Scientist: The target is a BrnT family toxin from the Terrabacteria group: MVYTDIQQWRCLVYIESLEIDDHILDKIETKHGITFEEVEEACLSDRRHIRRSREGLYKLFSQTAAGRYVLVVLVYLGSGNWKVVTAREMTDMERRLYSKATGGE

The starting nanobody, numbered sequentially along its chain, is: EVQLVESGGGLVQPGGSLRLSCAASGYTISGLIVGWYRQAPGKGREFVAAISYDGDTNYADSVKGRFTISRDNSKNTVYLQMNSLRAEDTAVYYCAAEDQFDPDKRYWGQGTQVTVSS

Folding the sequences together gives this model.
Amino acid sequence: MVYTDIQQWRCLVYIESLEIDDHILDKIETKHGITFEEVEEACLSDRRHIRRSREGLYKLFSQTAAGRYVLVVLVYLGSGNWKVVTAREMTDMERRLYSKATGGE
Amino acid sequence: EVQLVESGGGLVQPGGSLRLSCAASGYTISGLIVGWYRQAPGKGREFVAAISYDGDTNYADSVKGRFTISRDNSKNTVYLQMNSLRAEDTAVYYCAAEDQFDPDKRYWGQGTQVTVSS
Repeated sequence: MVYTDIQQWRCLVYIESLEIDDHILDKIETKHGITFEEVEEACLSDRRHIRRSREGLYKLFSQTAAGRYVLVVLVYLGSGNWKVVTAREMTDMERRLYSKATGGE
Repeated sequence: EVQLVESGGGLVQPGGSLRLSCAASGYTISGLIVGWYRQAPGKGREFVAAISYDGDTNYADSVKGRFTISRDNSKNTVYLQMNSLRAEDTAVYYCAAEDQFDPDKRYWGQGTQVTVSS
């Protein structure tokens, strides 16, 4: 595990499992071109940054194994179990903020 | 519906300062990623600075150390403090905001002119 200035972000989230409804999976593949395998890669990546949102949602900024910059939106179900709400590629502003946070990219 | 109104542009001497404001309506700015872009005559629009919904920032190399982006949630406004202005900072400055969850919900202001000239 790679330590960064934002260590608290990675230490706040423990992921045992990911759930995704079939219609959400279809949407992310059709609309955003992101597979569930890419979502799993992003969520387990050492380069992930996780931030809590206002409505109990979490935003996970990360890269896939191939280096795609993605945002995965999650809701916590308890006991390390999470549900994927959506996933998409990062926007220009998100990439710029994410790269700063990961220490140089 | 989010609307953005920029203000604070004007004519200033080299070495001077201006503070740009981007006031949002129709949504609380706390849920938005907000950035500033600028466009000089005959050039493409370029990134200047961004601030996340939770306060992280990044800057273009050309403005680091001179410009500061900040947010004031009580006024639903994002600011760009521009110090040590140079002639090459002359441009129309645009505020951009996007929803943290839906990238199709992206908004632009009308722009405010900044002119640095003696």

Colleague: Nothing here is measured; every structure and every effect on binding is a model's prediction.

Scientist: In the binder's CDR2, S52 hydrogen-bonds to target R51. Gain, loss or no change from S52D?

Colleague: A predicted loss. The variant has no reliable placement on the target, so contacts can't explain why an acid fares badly near arginine.

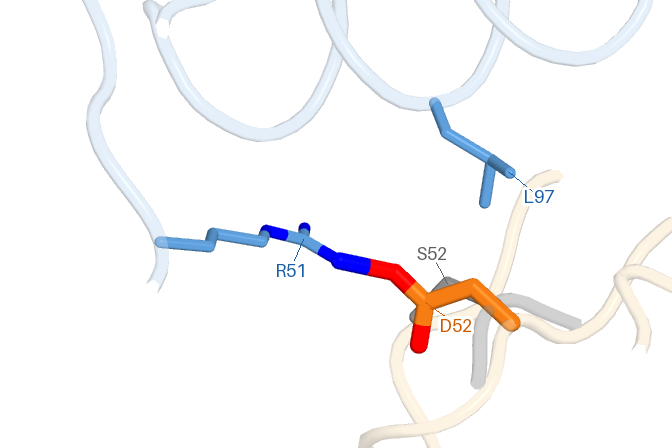
S52D with target R51 and L97; the old side chain is gray, the new one orange and target residues blue. In every panel, a dashed line is a polar contact in that particular model; the text counts only contacts that most of the models share.

Scientist: I33, in CDR1, rests against target M93 and E94. Is I33P deleterious to binding?

Colleague: Yes, severely so in the prediction, and the binding mode becomes uncertain. Proline may distort the backbone as well as give up isoleucine's packing.

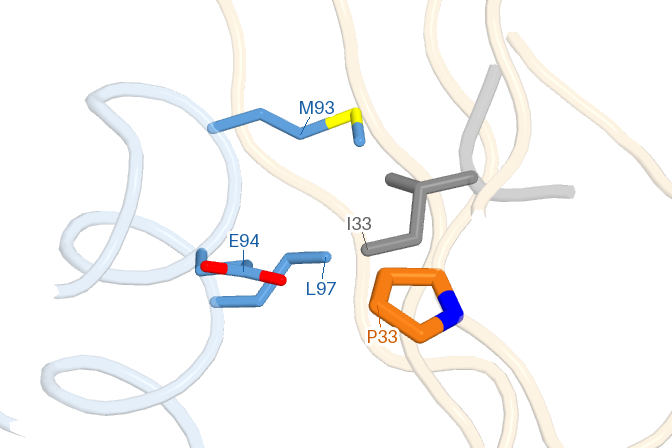
I33P beside target M93, E94 and L97.

Scientist: Give me a call on I33G, at that same contact: keep, cut, or indifferent?

Colleague: Cut; predicted binding worsens greatly, with no dependable pose. Both replacements remove hydrophobic bulk, which suggests that this target helix needs the cover isoleucine provides.

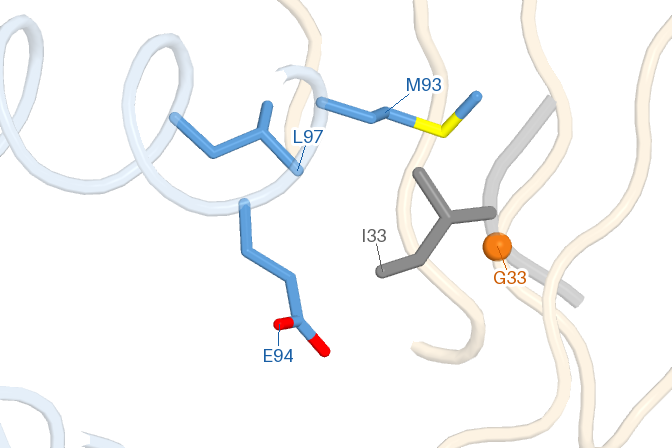
I33G beside target M93, E94 and L97.

Scientist: D99, in CDR3, only grazes target R88. Gain, loss or no change from D99Y?

Colleague: A loss, according to the model, which can't place the variant with confidence. So faint a contact explains little, though aspartate might help shape the loop.

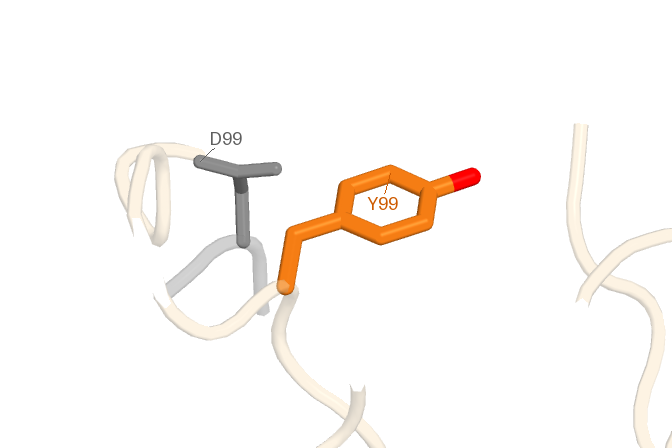
A close-up of D99Y in the binder.

Scientist: Q100, in CDR3, hydrogen-bonds to target S53 and K59, lies against K59 and has a backbone hydrogen bond with R88. Is Q100E deleterious?

Colleague: No, it is predicted to be neutral, so the starting design stays. Glutamate bonds to target S53 and has a backbone bond with K59, but none with R88. Binder Y53 loses its bond to K59, while binder I33 and S52 gain packing against target L97. The changes may simply cancel.

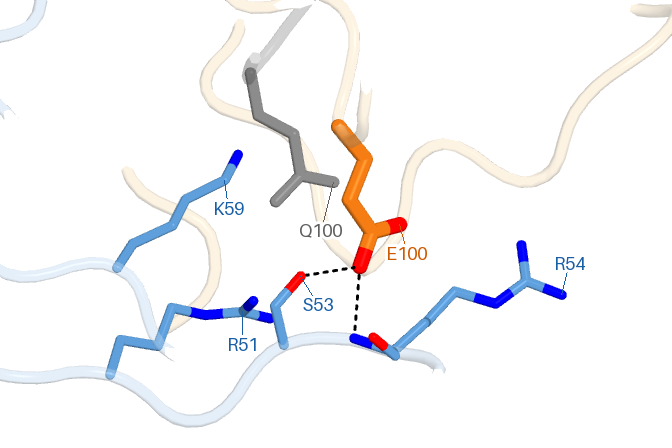
Q100E among target R51, S53, R54 and K59.

Scientist: In CDR2, D56 forms a salt bridge with target R51, and N58 bonds to the backbone of target R96 and touches K100. In CDR3, F101 nestles among target S53, L57, K59 and V73. Your call on D56E, N58W and F101Y together: keep, cut, or indifferent?

Colleague: Cut; modelled binding is far worse, and no convincing complex emerges. All three side chains grow, so crowding is plausible, but none can be singled out.

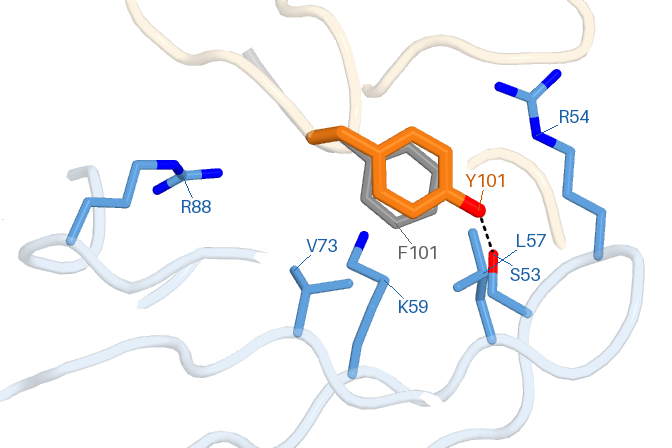
F101Y among target S53, R54, L57, K59, V73 and R88.

Scientist: In CDR1, S30 has no steady contact and V34 brushes target M93. In CDR2, Y53 packs against target K59 and hydrogen-bonds to it. Gain, loss or no change from S30Y, V34P and Y53R?

Colleague: A large predicted loss, with the pose unresolved. Proline could disturb the fold, or arginine could be repelled by target K59 and R51; the variant doesn't separate these effects.

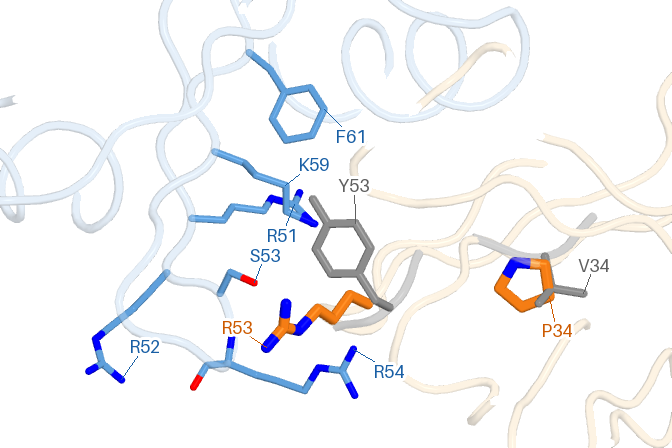
Y53R and V34P, overlaid on the earlier design's pose, with target R51, R52, S53, R54, K59 and F61.

Scientist: Binder S52 hydrogen-bonds to target R51, and D54 makes a salt bridge with it. E98, in CDR3, bonds to target T91 and contacts T91 and M93, close to E94. Is combining S52D, D54H and E98H deleterious?

Colleague: No; it is predicted to be advantageous and becomes the best design so far. D52 only skims target R51 and L97, and H54 leans on R51. H98 keeps the T91 bond and packs against T91 and E94, probably relieving repulsion between two glutamates. S52D is unfavorable alone, so it may be a passenger here or behave differently with new neighbors.

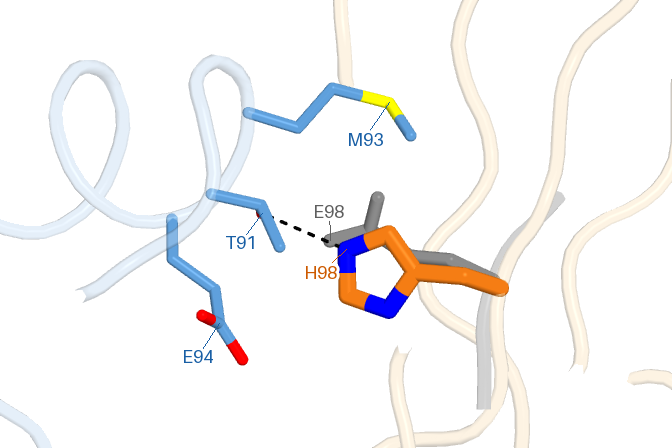
E98H beside target T91, M93 and E94.

Scientist: In that design, binder S30 grazes target R54, N58 still engages target R96 and K100, and binder Q100 bonds to target K59 and, through backbone, R88. Keep, cut, or indifferent on S30Q, N58L and Q100P?

Colleague: Cut; expected binding falls sharply, leaving no trustworthy pose. Proline would remove glutamine's hydrogen-bonding side chain and could bend CDR3, though the other mutations may contribute.

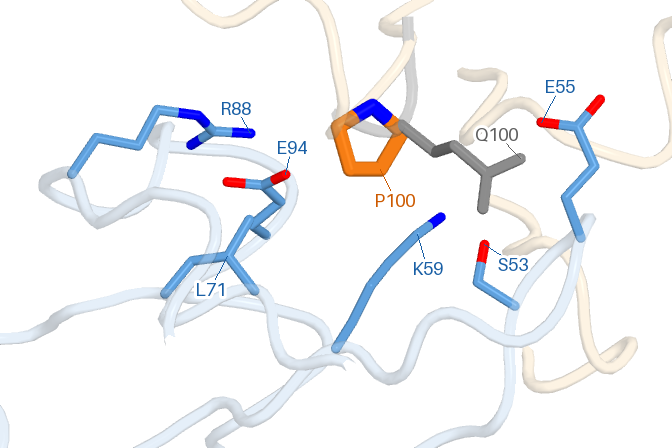
Q100P among target S53, E55, K59, L71, R88 and E94.

Scientist: T57, in CDR2, has a backbone hydrogen bond with target K100. Gain, loss or no change from T57D?

Colleague: A predicted gain, and it carries forward. Aspartate preserves the backbone bond and adds a salt bridge to the same lysine. The likely benefit is a new charge pair at a spot where the backbone already holds the partners close.

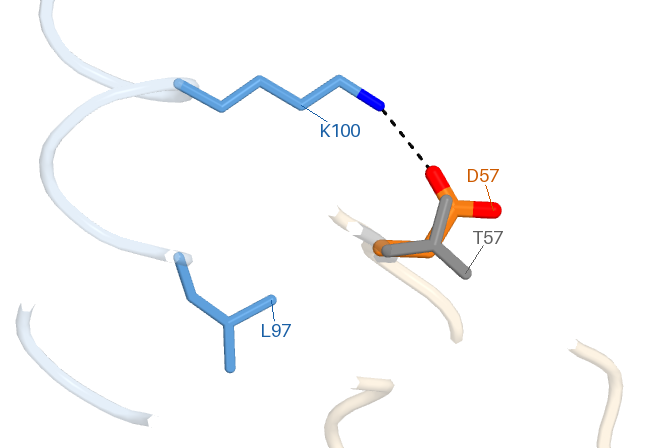
T57D beside target L97 and K100.

Scientist: Binder D57 now pairs with target K100, I51 in CDR2 brushes target L97, and P103 in CDR3 sits against target R88 and T91. Are I51L, D57S and P103R deleterious together?

Colleague: Yes, strongly, by prediction, and no clear binding mode remains. Serine can't form the salt bridge, and arginine would bring positive charge near target R88. Either could matter, as could the leucine.

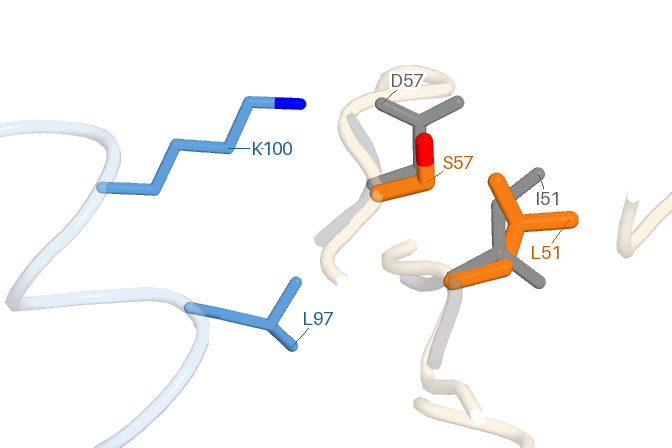
D57S and I51L with target L97 and K100.

Scientist: G35, in CDR1, just reaches target M93. Give me a call on G35V: keep, cut, or indifferent?

Colleague: Cut; computed binding is much worse, and the placement is uncertain. Glycine probably leaves room for the target's methionine that a branched side chain would take up.

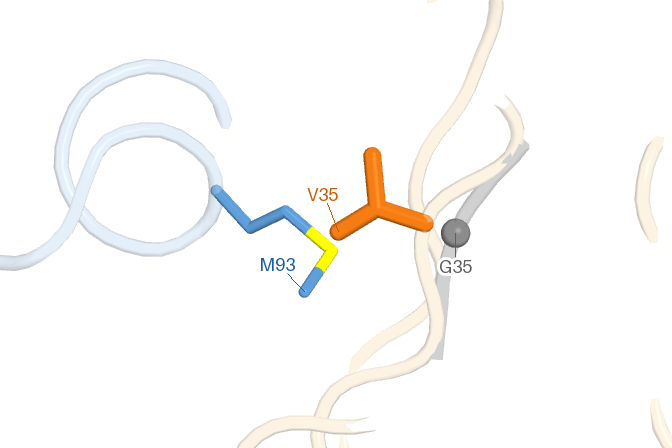
G35V, overlaid on the earlier design's pose, with target M93.

Scientist: Binder N58 bonds to the backbone of target R96 and lies against R96 and K100. Gain, loss or no change from N58Y alone?

Colleague: A large loss in predicted binding. Tyrosine contacts target R96 and L97 but gives up the hydrogen bond and the K100 packing. Its ring may be too bulky to sit well against this helix.

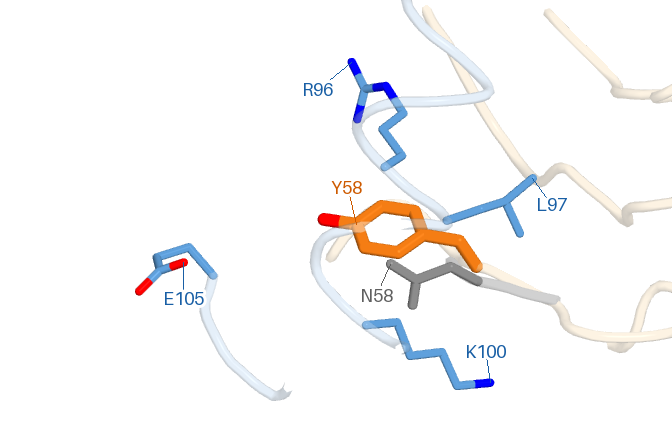
N58Y with target R96, L97, K100 and E105.

Scientist: Binder H98 bonds to target T91 and packs against T91 and E94. Is the reversal, H98E, deleterious?

Colleague: Yes, deleterious in the model. Glutamate keeps the T91 bond and regains contact with target M93, but again puts negative charge near E94. This isolates a benefit from histidine and supports repulsion as the explanation.

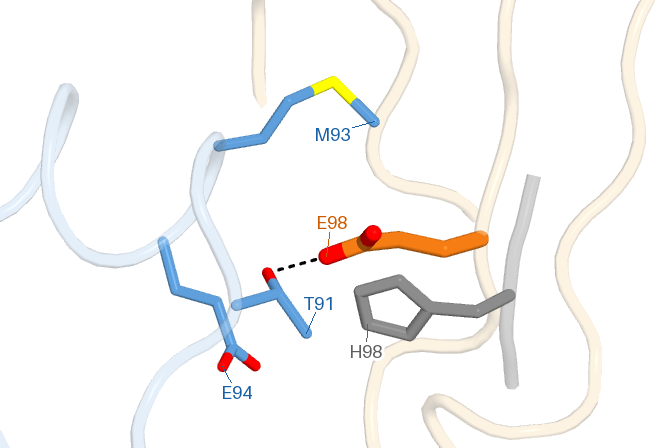
H98E beside target T91, M93 and E94.

Scientist: Binder Y53 now bonds to the backbone of target R52 and rests on K59. In CDR3, A97 skims target M93, and P103 meets target R88 and T91. Keep, cut, or indifferent on Y53D, A97L and P103I?

Colleague: Cut; predicted binding drops steeply, without a credible pose. Leucine might crowd the space around target M93, but with three mutations the cause stays open.

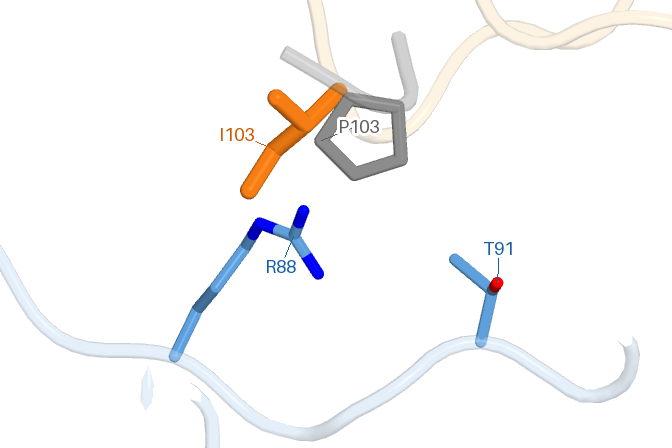
P103I, overlaid on the earlier design's pose, with target R88 and T91.

Scientist: Back to binder N58, with its bond to the target's R96 backbone and its packing against R96 and K100. Gain, loss or no change from N58V?

Colleague: A computed gain, making this the best design so far. Valine gives up the hydrogen bond but touches target R96, L97 and K100 together, whereas tyrosine misses K100. Arginine and lysine have long hydrocarbon stems, so with leucine they probably offer a greasy patch suited to a compact side chain.

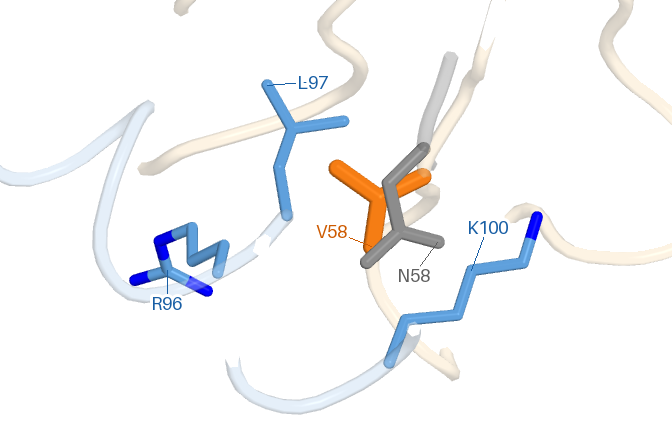
N58V beside target R96, L97 and K100.

Scientist: In this design, binder Y53 hydrogen-bonds to target K59 and lies against it. Is Y53T deleterious?

Colleague: No; the model finds it advantageous, and it is retained. Threonine loses the packing but still bonds to target K59, and binder H54 now bonds to that lysine too. Removing the ring may let both polar side chains reach it.

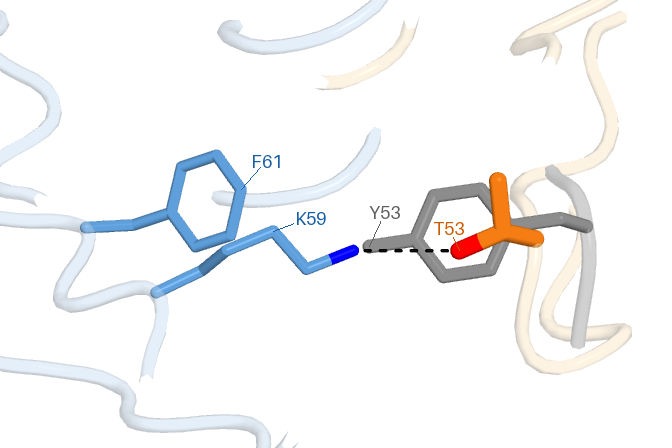
Y53T with target K59 and F61.

Scientist: Binder P103 still rests on target R88 and T91. Your call on P103V: keep, cut, or indifferent?

Colleague: Indifferent; predicted binding is about flat, so proline stays. Valine covers the same two residues, and binder Q100 picks up packing against target K59. Either small nonpolar side chain seems adequate.

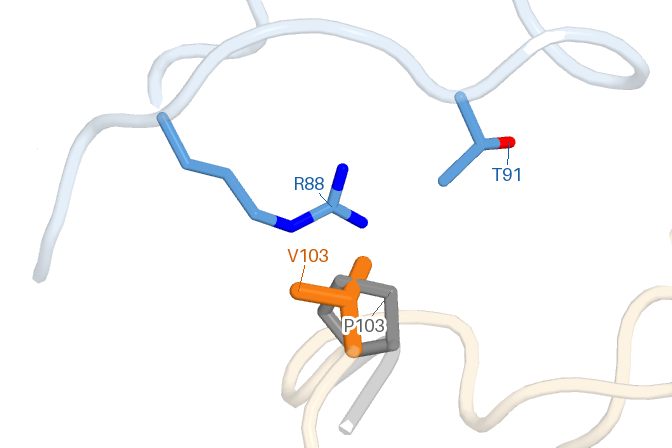
P103V beside target R88 and T91.

Scientist: Binder F101 packs against target L57, K59 and V73 and has a backbone hydrogen bond with R88. Gain, loss or no change from F101M?

Colleague: A predicted loss. Methionine reaches the same three residues, but the R88 bond goes, as do the bond from binder H54 to target K59 and the contact of P103 with T91. New contacts, including binder I33 with target L97 and Q100 with E94, apparently don't compensate. The rigid ring may seat the loop better than a flexible chain does.

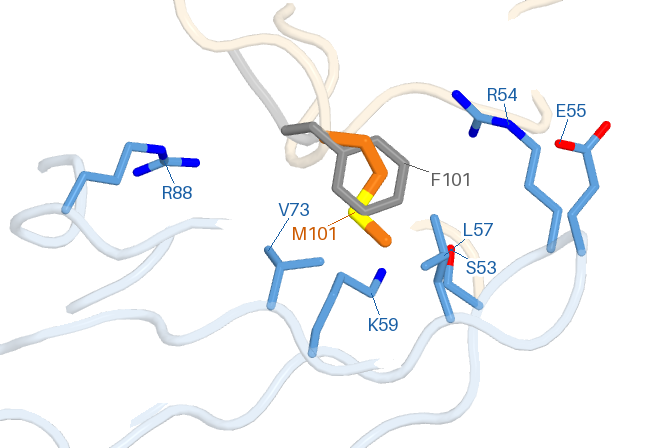
F101M among target S53, R54, E55, L57, K59, V73 and R88.

Scientist: Which design is best overall?

Colleague: The one carrying S52D, Y53T, D54H, T57D, N58V and E98H. It is predicted to bind far better than the start, with a confidently modelled interface. Its sequence is: EVQLVESGGGLVQPGGSLRLSCAASGYTISGLIVGWYRQAPGKGREFVAAIDTHGDDVYADSVKGRFTISRDNSKNTVYLQMNSLRAEDTAVYYCAAHDQFDPDKRYWGQGTQVTVSS

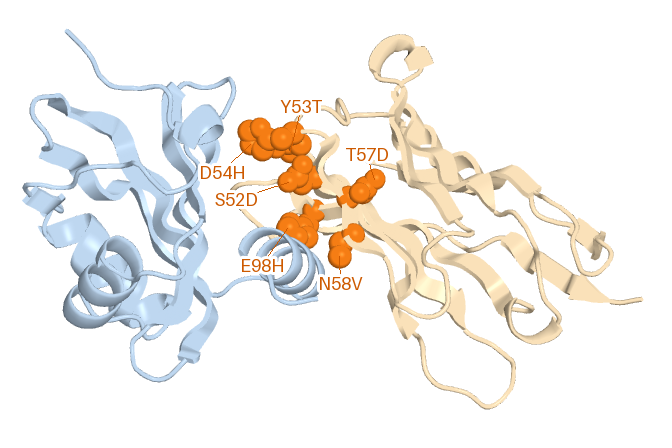
The final complex, with the target pale blue, the binder pale orange and side chains that differ from the start as orange spheres.

Scientist: What does this target want from a binder?

Colleague: The predictions favor close nonpolar cover of the target helix running from D92 to K100. Binder I33, Y37 and A50 surround target M93, F47 lies against R96, and a compact V58 spans R96, L97 and K100. Beside target T91 and E94, histidine is preferred to glutamate at binder position 98. Farther along CDR3, the model favors phenylalanine at 101 against target L57 and V73, and proline or valine at 103.

Polar partners meet the target's basic residues. Binder D57 pairs with target K100, while a small hydroxyl side chain at 53 joins H54 and Q100 in bonding to target K59. The salt bridges from binder D56 to target R51 and from D104 to K31 persist, as does the bond from Y37 to D92, though no variant isolates their worth.

The predictions argue against glycine or proline at binder position 33, valine in place of G35, tyrosine at 58 or 99, methionine at 101, and an acid at 98 facing target E94.